Substitutions in a minibinder against an Activator of Hsp90 ATPase homologue domain

The target is the Activator of Hsp90 ATPase homologue 1/2-like C-terminal domain-containing protein from Actinomycetes.

Target sequence: MTPDAPGQPDARSEPDPSSEPDAPSKSEAPHSPEASTKPGAPGPSADGRQPIRQATIVRSDRAHTFAVFVRDIDKWWPTQPFSLGQERVTAVTFEQRLGGRVYETWADGTEVGWGEVITWRPPERFAMTWTVVPGVVTEVEVAFAALGPALTRVTLEHRGWEKLATAVPGGYAAGWKHILELFTAAAEAATTEATKAEGA

Starting minibinder: MPGFNLLMFRNREEYLEFLRDLLRAYGAIVDIELSGDRVRLRVRASPSNEAVRRILRQIKEKMPGFEVEFEEA

The predicted pose of the binder on its target:
């Protein structure tokens, strides 16, 4: 038995008096306008396009942790295999401002964009578009929460996948997890170097 | 693998399957042929299919190891 089957085709389809002054009589299948029923309700069909969320805890203060992410990305980002140019890549650049580009540079000078900065609130968070995936523009947000003077929780959310016609491949989430692991190691190593230089 | 895009994809096979599924979801017929490090992507779709054309342009511009052939349906 199909609950979606409309009851009766009543020819009172008008729109005119604009309102449905007569909805009752003929329409045994009262049909609510879509907007008045459940705008934006999440459905089970979105399970393959949910935001990717990853987190790590970095043993460093928030300002330093943020700086390592954006200032030093060229040093810690694993361009093989996480790049468009692979062995051709000679640099990764993060322009630290609203509207800044994030891009890789190849040995021949070609610049290939990853996205643009759309939120810039150092040292608390930033967000950028992600234009690497063909056919869609998604967003990556990275937030930095101080848990203590030398302890930072970093959370990453990659969202906007519902605009794809297909599910996100499962390896994409694992890729972000791996990136954050390498970032954590780099941020903690840089903290150790800074502490050593001060103590010398 | 020169010219192959692995950004956030773990391997070539995962990326190719994603491209196939994506292009098919926009109504394209897709055939992918591998020869060593080269990828030949044959795509048939309506010439008015802006999404497919945009995706193929992105691939051609960013993935020099991909040979992209578009065929009007």
């Amino acid at each position: 038995m199909t609950p979606d089957a409309p009851g009766q085709p009543d020819a009172r389809s008008e729109p005119d008096p604009s309102s449905e002054p007569d909805a009752p009589s003929k329409s045994e299948a009262p049909h609510s306008p879509e907007a008045s029923t459940k705008p934006g309700a999440p459905g089970p069909s979105a399970d393959g396009r949910q935001p990717i969320r990853q987190a790590t805890i970095v043993r460093s203060d928030r300002a330093h942790t943020f700086a390592v992410f954006v200032r030093d990305i060229d040093k810690w980002w694993p361009t093989q295999p996480f790049s468009l140019g692979q062995e051709r890549v000679t640099a990764v650049t993060f322009e630290q401002r609203l509207g800044g580009r994030v891009y890789e540079t190849w040995a021949d000078g070609t610049e290939v964009g990853w996205g643009e900065v759309i939120t810039w609130r150092p040292p608390e968070r930033f967000a950028m578009t992600w234009t690497v995936v063909p056919g869609v523009v998604t967003e990556v947000e990275v937030a930095f929460a101080a848990l203590g003077p030398a302890l930072t929780r970093v959370t990453l959310e990659h969202r906007g996948w519902e605009k794809l016609a297909t599910a996100v491949p499962g390896g994409y989430a694992a890729g972000w997890k791996h990136i954050l692991e390498l970032f954590t190691a780099a941020a903690e190593a840089a903290t150790t170097e800074a502490t050593k230089a001060e103590g010398a | 693998m020169p010219g192959f895009n692995l950004l956030m994809f773990r391997n070539r096979e995962e990326y190719l399957e994603f491209l196939r599924d994506l292009l098919r979801a926009y109504g394209a017929i897709v055939d992918i042929e591998l020869s060593g490090d080269r990828v030949r992507l044959r795509v048939r779709a309506s010439p008015s299919n802006e999404a497919v054309r945009r995706i193929l342009r992105q691939i051609k511009e960013k993935m020099p190891g991909f040979e992209v052939e578009f065929e009007e349906a």

All structures and binding outcomes described here are computational predictions, and none comes from an assay.

The first variant makes the substitutions N5P and R10D in the binder, and the modelled interface stays about the same. Both are loop positions. Proline rests against target L84 as the asparagine does, and residue 10 only grazes target G171 whether its charge is positive or negative. Binder I59 and M63 gain contact with target P134, while binder L7 loses target W114 and W130, changes that may offset each other. The starting sequence remains the working design.

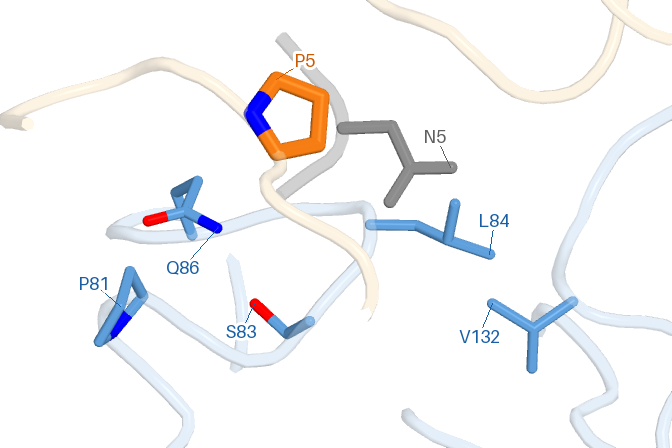
N5P near target P81, L84 and Q86, with the old side chain in gray, the new one in orange and target residues in blue. In every panel, a dashed line is a polar contact in that particular model; the discussion ignores those that don't recur across predictions.

With M1L and L19K, the modelled interface deteriorates sharply. In the working design, loop residue M1 makes no lasting contact with the target, and L19 in helix 1 only brushes target P134. The variant cannot be placed reliably, so its contacts are unknown. The old contacts do not explain so large a loss, though a charged lysine might disturb nonpolar packing around helix 1.

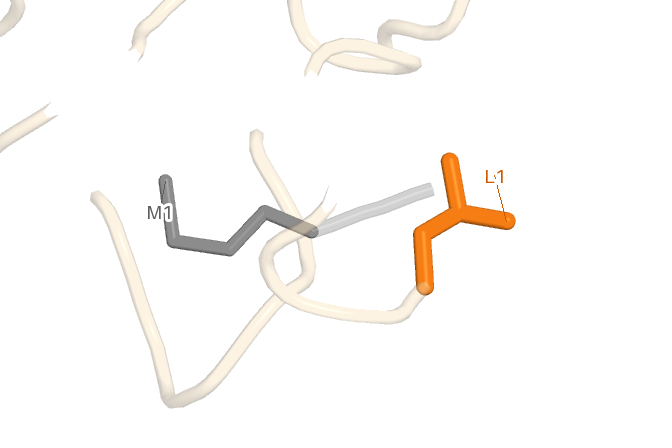
M1L, with the variant laid onto the working design's pose and no target residue close enough to draw.

L22S and A25M change helix 1, and the modelled interface deteriorates. Binder L22 originally lies against target P134, and A25 against target A165, both nonpolar pairings. No dependable binding arrangement emerges for the variant. Small, polar serine may cover the proline poorly, or methionine may be too long for the space alanine occupies.

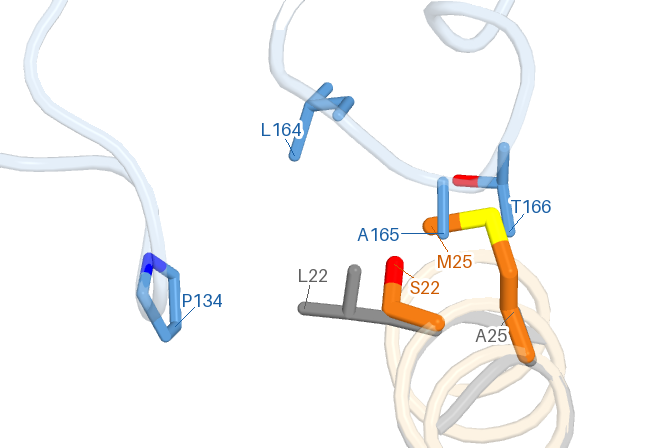
L22S and A25M laid onto the working design's pose, beside target P134, A165 and T166.

Combining L7G with I55V leaves the modelled interface essentially unchanged. The loop leucine touches target F82, S83, W114, W130 and V132. Glycine gives up that packing but forms a hydrogen bond from its backbone to target Y172. In helix 2, valine only skims target G135, which isoleucine meets fully. New contacts from binder Y15 to target P134 and binder F18 to target T166 may compensate. The variant is not kept, but it suggests that a well-surrounded side chain can be dispensable.

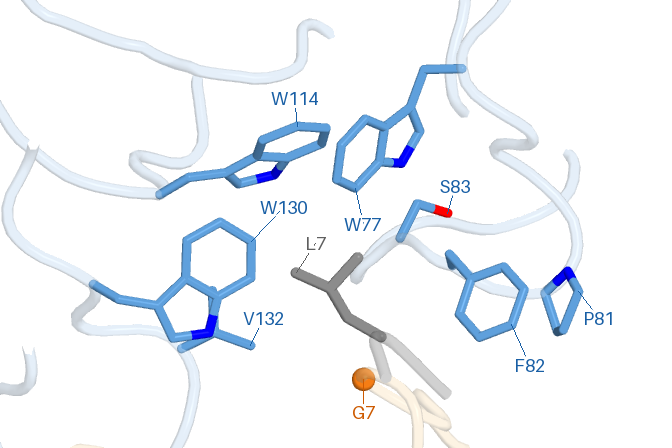
L7G among target F82, S83, W114, W130 and V132.

When M8D is paired with F18L, the modelled interface deteriorates. Binder M8 reaches from its loop into a largely aromatic pocket of target W77, F82, Y172, G175, W176 and I179, while F18 in helix 1 covers target V133, L164 and P169. The variant's position on the target is uncertain. Burying an aspartate among nonpolar groups is usually costly, and leucine offers less surface than phenylalanine, so either could contribute.

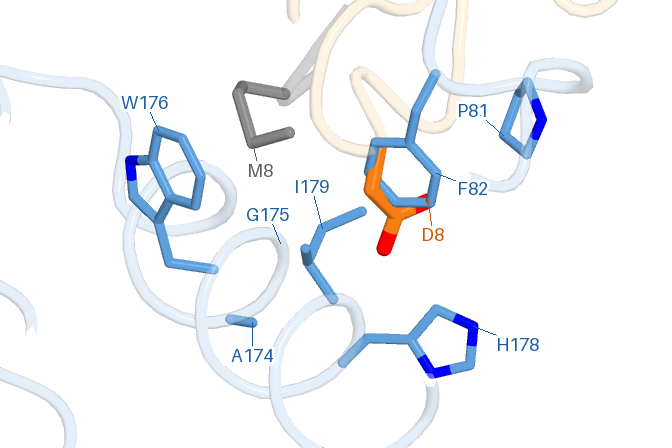
M8D laid onto the working design's pose, near target F82, G175, W176 and I179.

Next come F9R and K62N, and the modelled interface deteriorates severely. The binder's loop residue F9 normally leans on the rings of target P169 and Y172, and K62 in helix 2 lies against target V112. With no trustworthy placement of the variant, the cause can only be inferred: arginine brings charge to a nonpolar contact, and asparagine lacks lysine's long hydrocarbon stem.

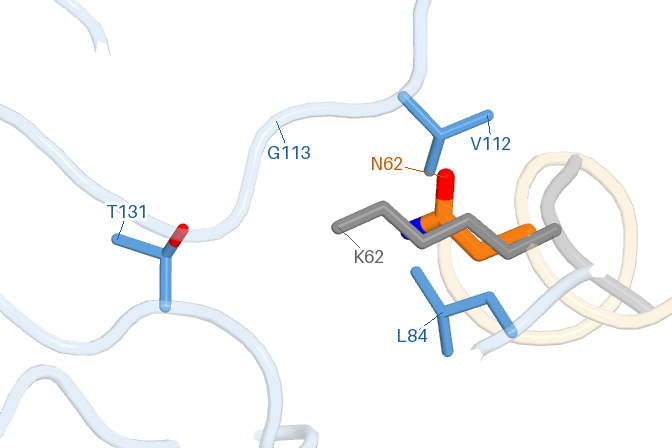
K62N laid onto the working design's pose, with target L84, V112, G113 and T131.

With F9L and E14Q, the modelled interface holds roughly steady. Leucine keeps the contact with target P169 but not Y172, and glutamine in helix 1 drops the hydrogen bond that E14 makes to the backbone of target G171. The binder shifts, bringing its L6 against target F82 and its F18 against target T166. Position 9 thus appears to tolerate a nonpolar side chain without a ring. The working design is still the starting sequence.

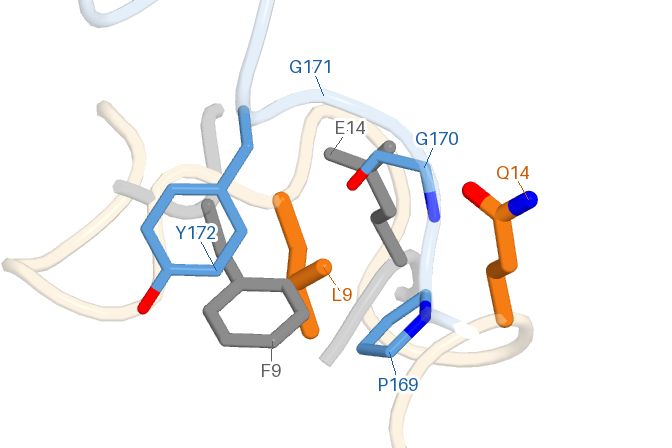
F9L and E14Q beside target P169, G170, G171 and Y172.

The next variant carries A51E and G65E, and the modelled interface improves. Position 51 in helix 2 has no persistent target contact before or after. Loop residue G65 has none either, but E65 forms a salt bridge with target R88. Binder L19 also settles against target P134, and L22 against target G135. The pairing of opposite charges is a plausible contributor, although neither substitution is tested alone and E51 could act indirectly. Both enter the working design.

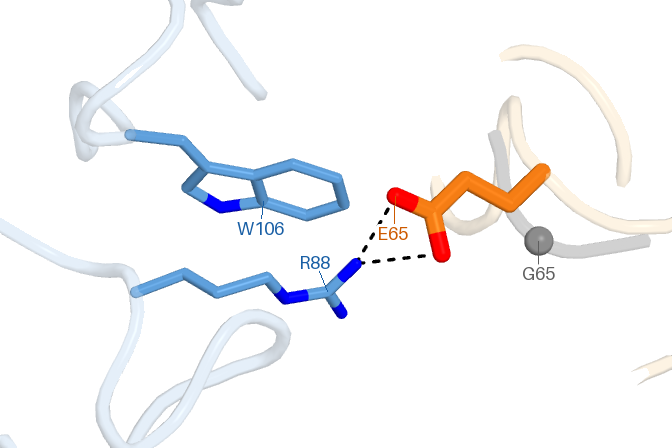
G65E with target R88 and W106, the old binder laid onto the new pose.

I55V and K62W alter helix 2, and the modelled interface deteriorates. In the updated working design, K62 lies along target L84 and T131 and hydrogen bonds to T131 and the backbone of G113. Tryptophan spreads over target L84, T131, V132 and P134 but makes neither bond. Valine loses target G135, binder Q58 loses target P134 and its bond to the G135 backbone, and binder Y26 leaves target A165. The bulky tryptophan may displace its neighbors, but I55V, tolerated earlier alongside L7G, could also contribute here.

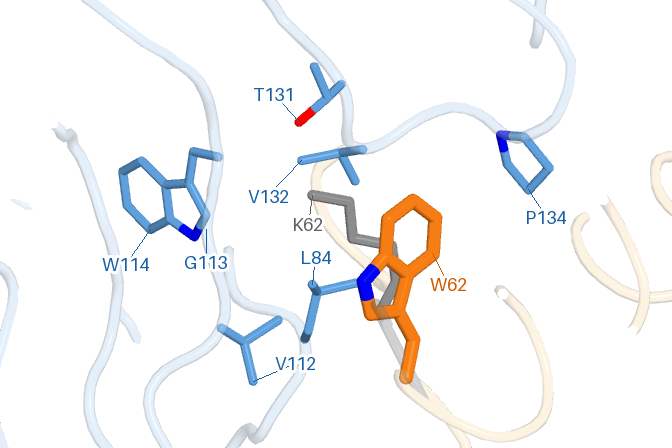
K62W among target L84, G113, T131, V132 and P134.

In a variant carrying L22M and I59R, the modelled interface deteriorates greatly. Binder L22 in helix 1 contacts target P134, G135 and T166, and binder I59 in helix 2 meets the same proline. The prediction offers no reliable complex after the change. Both helices converge on P134 with nonpolar side chains, so a long, charged arginine may fit badly there, though methionine could share the blame.

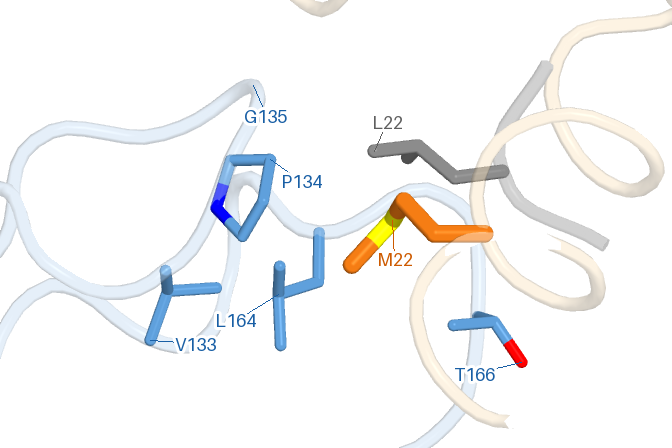
L22M near target P134, G135, L164 and T166.

With F18Q and K62E together, the modelled interface deteriorates steeply. Before the change, binder F18 covers target V133, L164 and P169, and binder K62 supplies both packing and hydrogen bonding around target T131. The variant's placement is too uncertain for new contacts to be read. Glutamine probably makes a poor cover for a nonpolar patch, while glutamate reverses the charge at position 62 and cannot donate hydrogen bonds as lysine does.

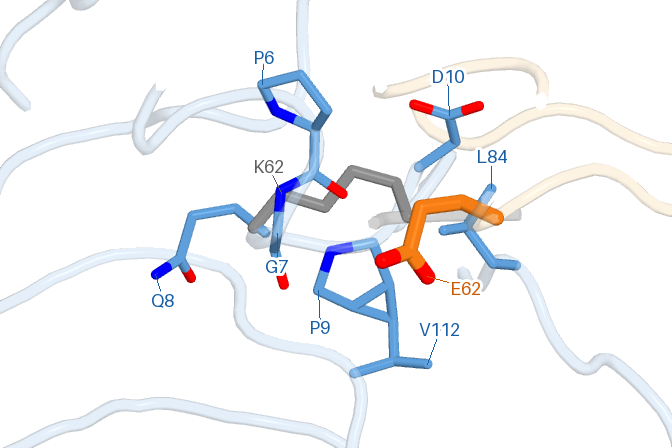
K62E with target L84, V112 and the target stretch from P6 to D10.

When L22M is paired with M63L, the modelled interface deteriorates. Binder M22 retains target G135 but loses P134 and T166. Loop residue M63 has no lasting target contact, and its replacement only grazes target L84 and P134. Binder F18 gains target T166 and K62 gains target P134, yet binder L7 loses target W114 and M8 loses target F82 and G175. Branched leucine may suit position 22 better than flexible methionine, although no variant tests that substitution alone.

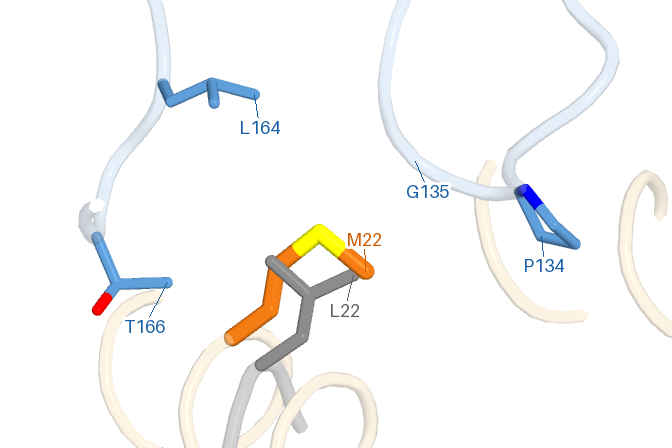
L22M beside target P134, G135, L164 and T166.

I59F and E65R follow, and the modelled interface deteriorates by a wide margin. They replace the helix 2 isoleucine that meets target P134 and the loop glutamate that pairs with target R88. No credible pose results. Arginine would put a positive charge opposite another, likely turning attraction into repulsion, and phenylalanine may be too large for the crowded space around the proline.

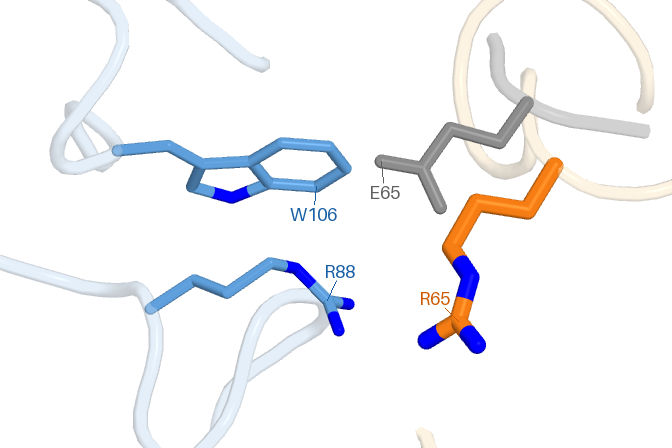
E65R with target R88 and W106.

L7G returns, this time with K62H, and the modelled interface improves. Glycine again gives up the leucine's packing on target F82, S83, W114, W130 and V132, and only skims P81 and F82. Histidine makes neither of lysine's hydrogen bonds, but lies against target L84 and V132. The binder moves on the target, and its L22 loses target G135. These contacts alone do not explain the gain. One possibility is that a more flexible loop and a compact ring allow a better fit, with histidine taking over the contact with V132. The working design takes on both substitutions.

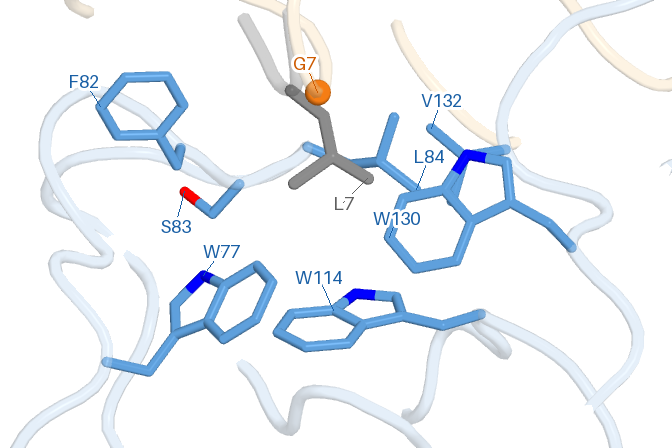
L7G near target F82, L84, W114, W130 and V132.

Under N5P and E14D, the modelled interface deteriorates. Binder N5 now only brushes target P81, S83 and Q86, whereas proline rests on target L84 in a shifted pose. In helix 1, E14 hydrogen bonds to the backbone of target G170, and aspartate, one carbon shorter, makes no lasting contact. Lost reach or a stiffer loop may be responsible. Earlier variants tolerate both N5P and the loss of a hydrogen bond from position 14, so any such cost seems to depend on the surrounding sequence and pose.

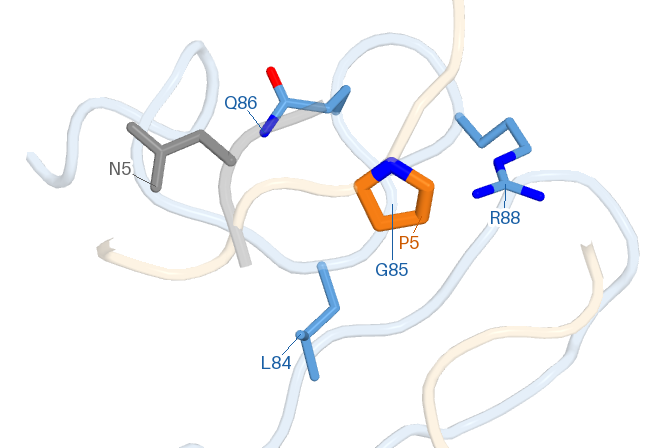
N5P with target L84, G85, Q86 and R88, the old binder laid onto the new pose.

E61M and H62N change adjacent residues of helix 2, and the modelled interface deteriorates. Position 61 has only a glancing contact with target V112 as either residue. Asparagine keeps target L84 and trades histidine's packing on V132 for hydrogen bonds to the backbone of target T131 and V132. Binder L22 gains target G135, and binder I59 gains target P134. The contacts give no clear reason for the decline, though new hydrogen bonds need not repay the cost of taking a polar group out of water.

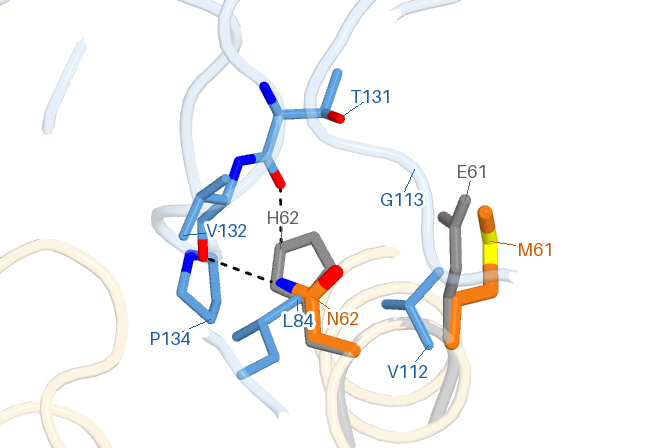
H62N and E61M near target L84, V112, T131 and V132, the old binder laid onto the new pose.

With M8F and Y26K, the modelled interface improves. Phenylalanine keeps the methionine's contacts with target F82, Y172, G175 and W176, adds W130 and I179, and forms a backbone-to-backbone hydrogen bond with target G171. Nearby, binder R10 bonds to the backbone of target G170. In helix 1, lysine only grazes target A165, on which the tyrosine rests, and in helix 2, binder Q58 loses target P134. A rigid aromatic ring plausibly fills the pocket better than methionine, though its effect cannot be separated from that of Y26K. Both join the working design.

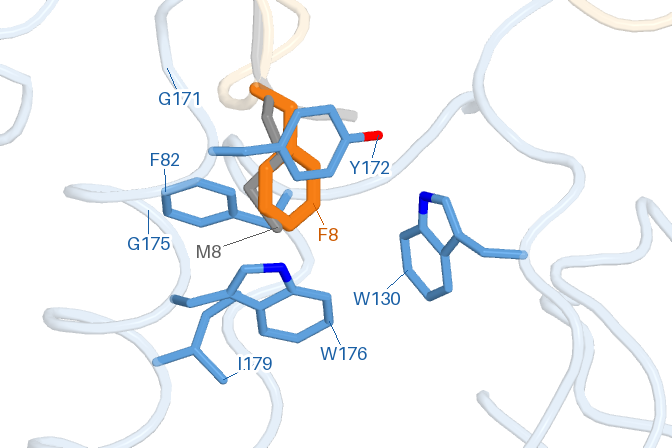
M8F among target F82, W130, Y172, W176 and I179, the old binder laid onto the new pose.

After Q58V and P64A, the modelled interface deteriorates drastically. In the working design, Q58 in helix 2 hydrogen bonds to the backbone of target G135, and loop residue P64 lies on target W106. The variant has no well-defined position on the target. Valine's side chain cannot make that bond, and alanine lacks both the ring and the rigidity of proline, so either loss may matter.

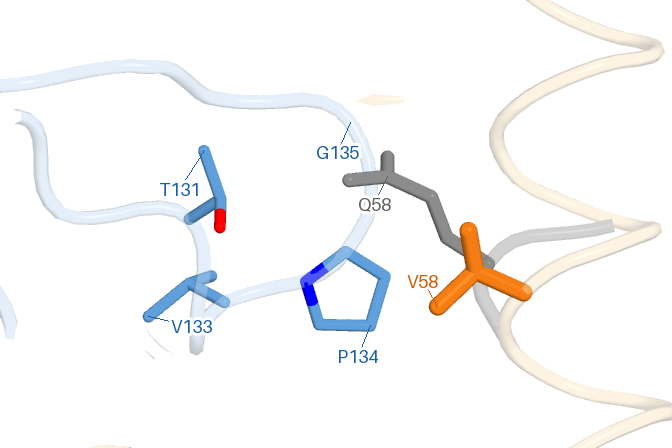
Q58V beside target T131, V133, P134 and G135.

The best design overall is the working design carrying L7G, M8F, Y26K, A51E, K62H and G65E. Its modelled interface is far better than that of the starting minibinder and is predicted with confidence.

Final minibinder: MPGFNLGFFRNREEYLEFLRDLLRAKGAIVDIELSGDRVRLRVRASPSNEEVRRILRQIKEHMPEFEVEFEEA

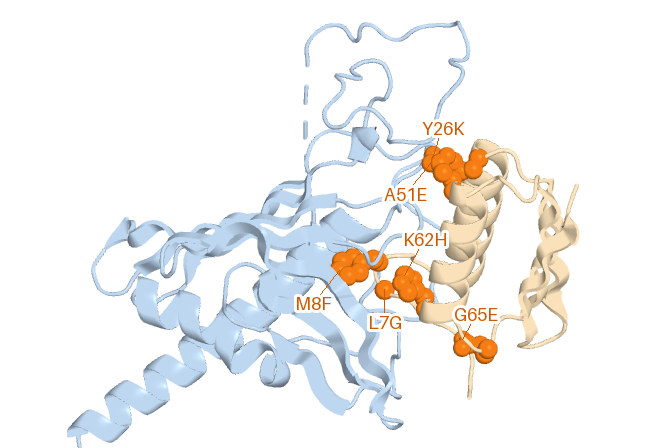
The whole final complex, with the target in pale blue, the binder in pale orange and the side chains that differ from the start as orange spheres.

Against this target, the predictions favor a large nonpolar residue at binder position 8, with phenylalanine in the best design filling the pocket of target F82, W130, Y172, W176 and I179. Beside it, glycine suits position 7, at least alongside H62, and its backbone ends up bonded to that of target P81. Position 9 accepts phenylalanine or leucine against target P169. The helices supply further nonpolar packing: binder F18 on target V133, L164 and P169, binder L19 and L22 on target P134, binder I55 on target G135, and the compact ring of binder H62 on target L84 and V132.

Around these contacts, the predictions favor an acid at binder position 65 facing target R88, proline at 64 against target W106, and polar side chains long enough to reach the target backbone, as binder E14 and Q58 do. Because the substitutions come in pairs, the warnings are tentative. The predictions disfavor charge at binder positions 8, 9, 19 and 59, smaller or polar replacements for F18, serine or methionine at 22, bulkier rings at 59 and 62, asparagine or glutamate at 62, and a positive charge opposite target R88.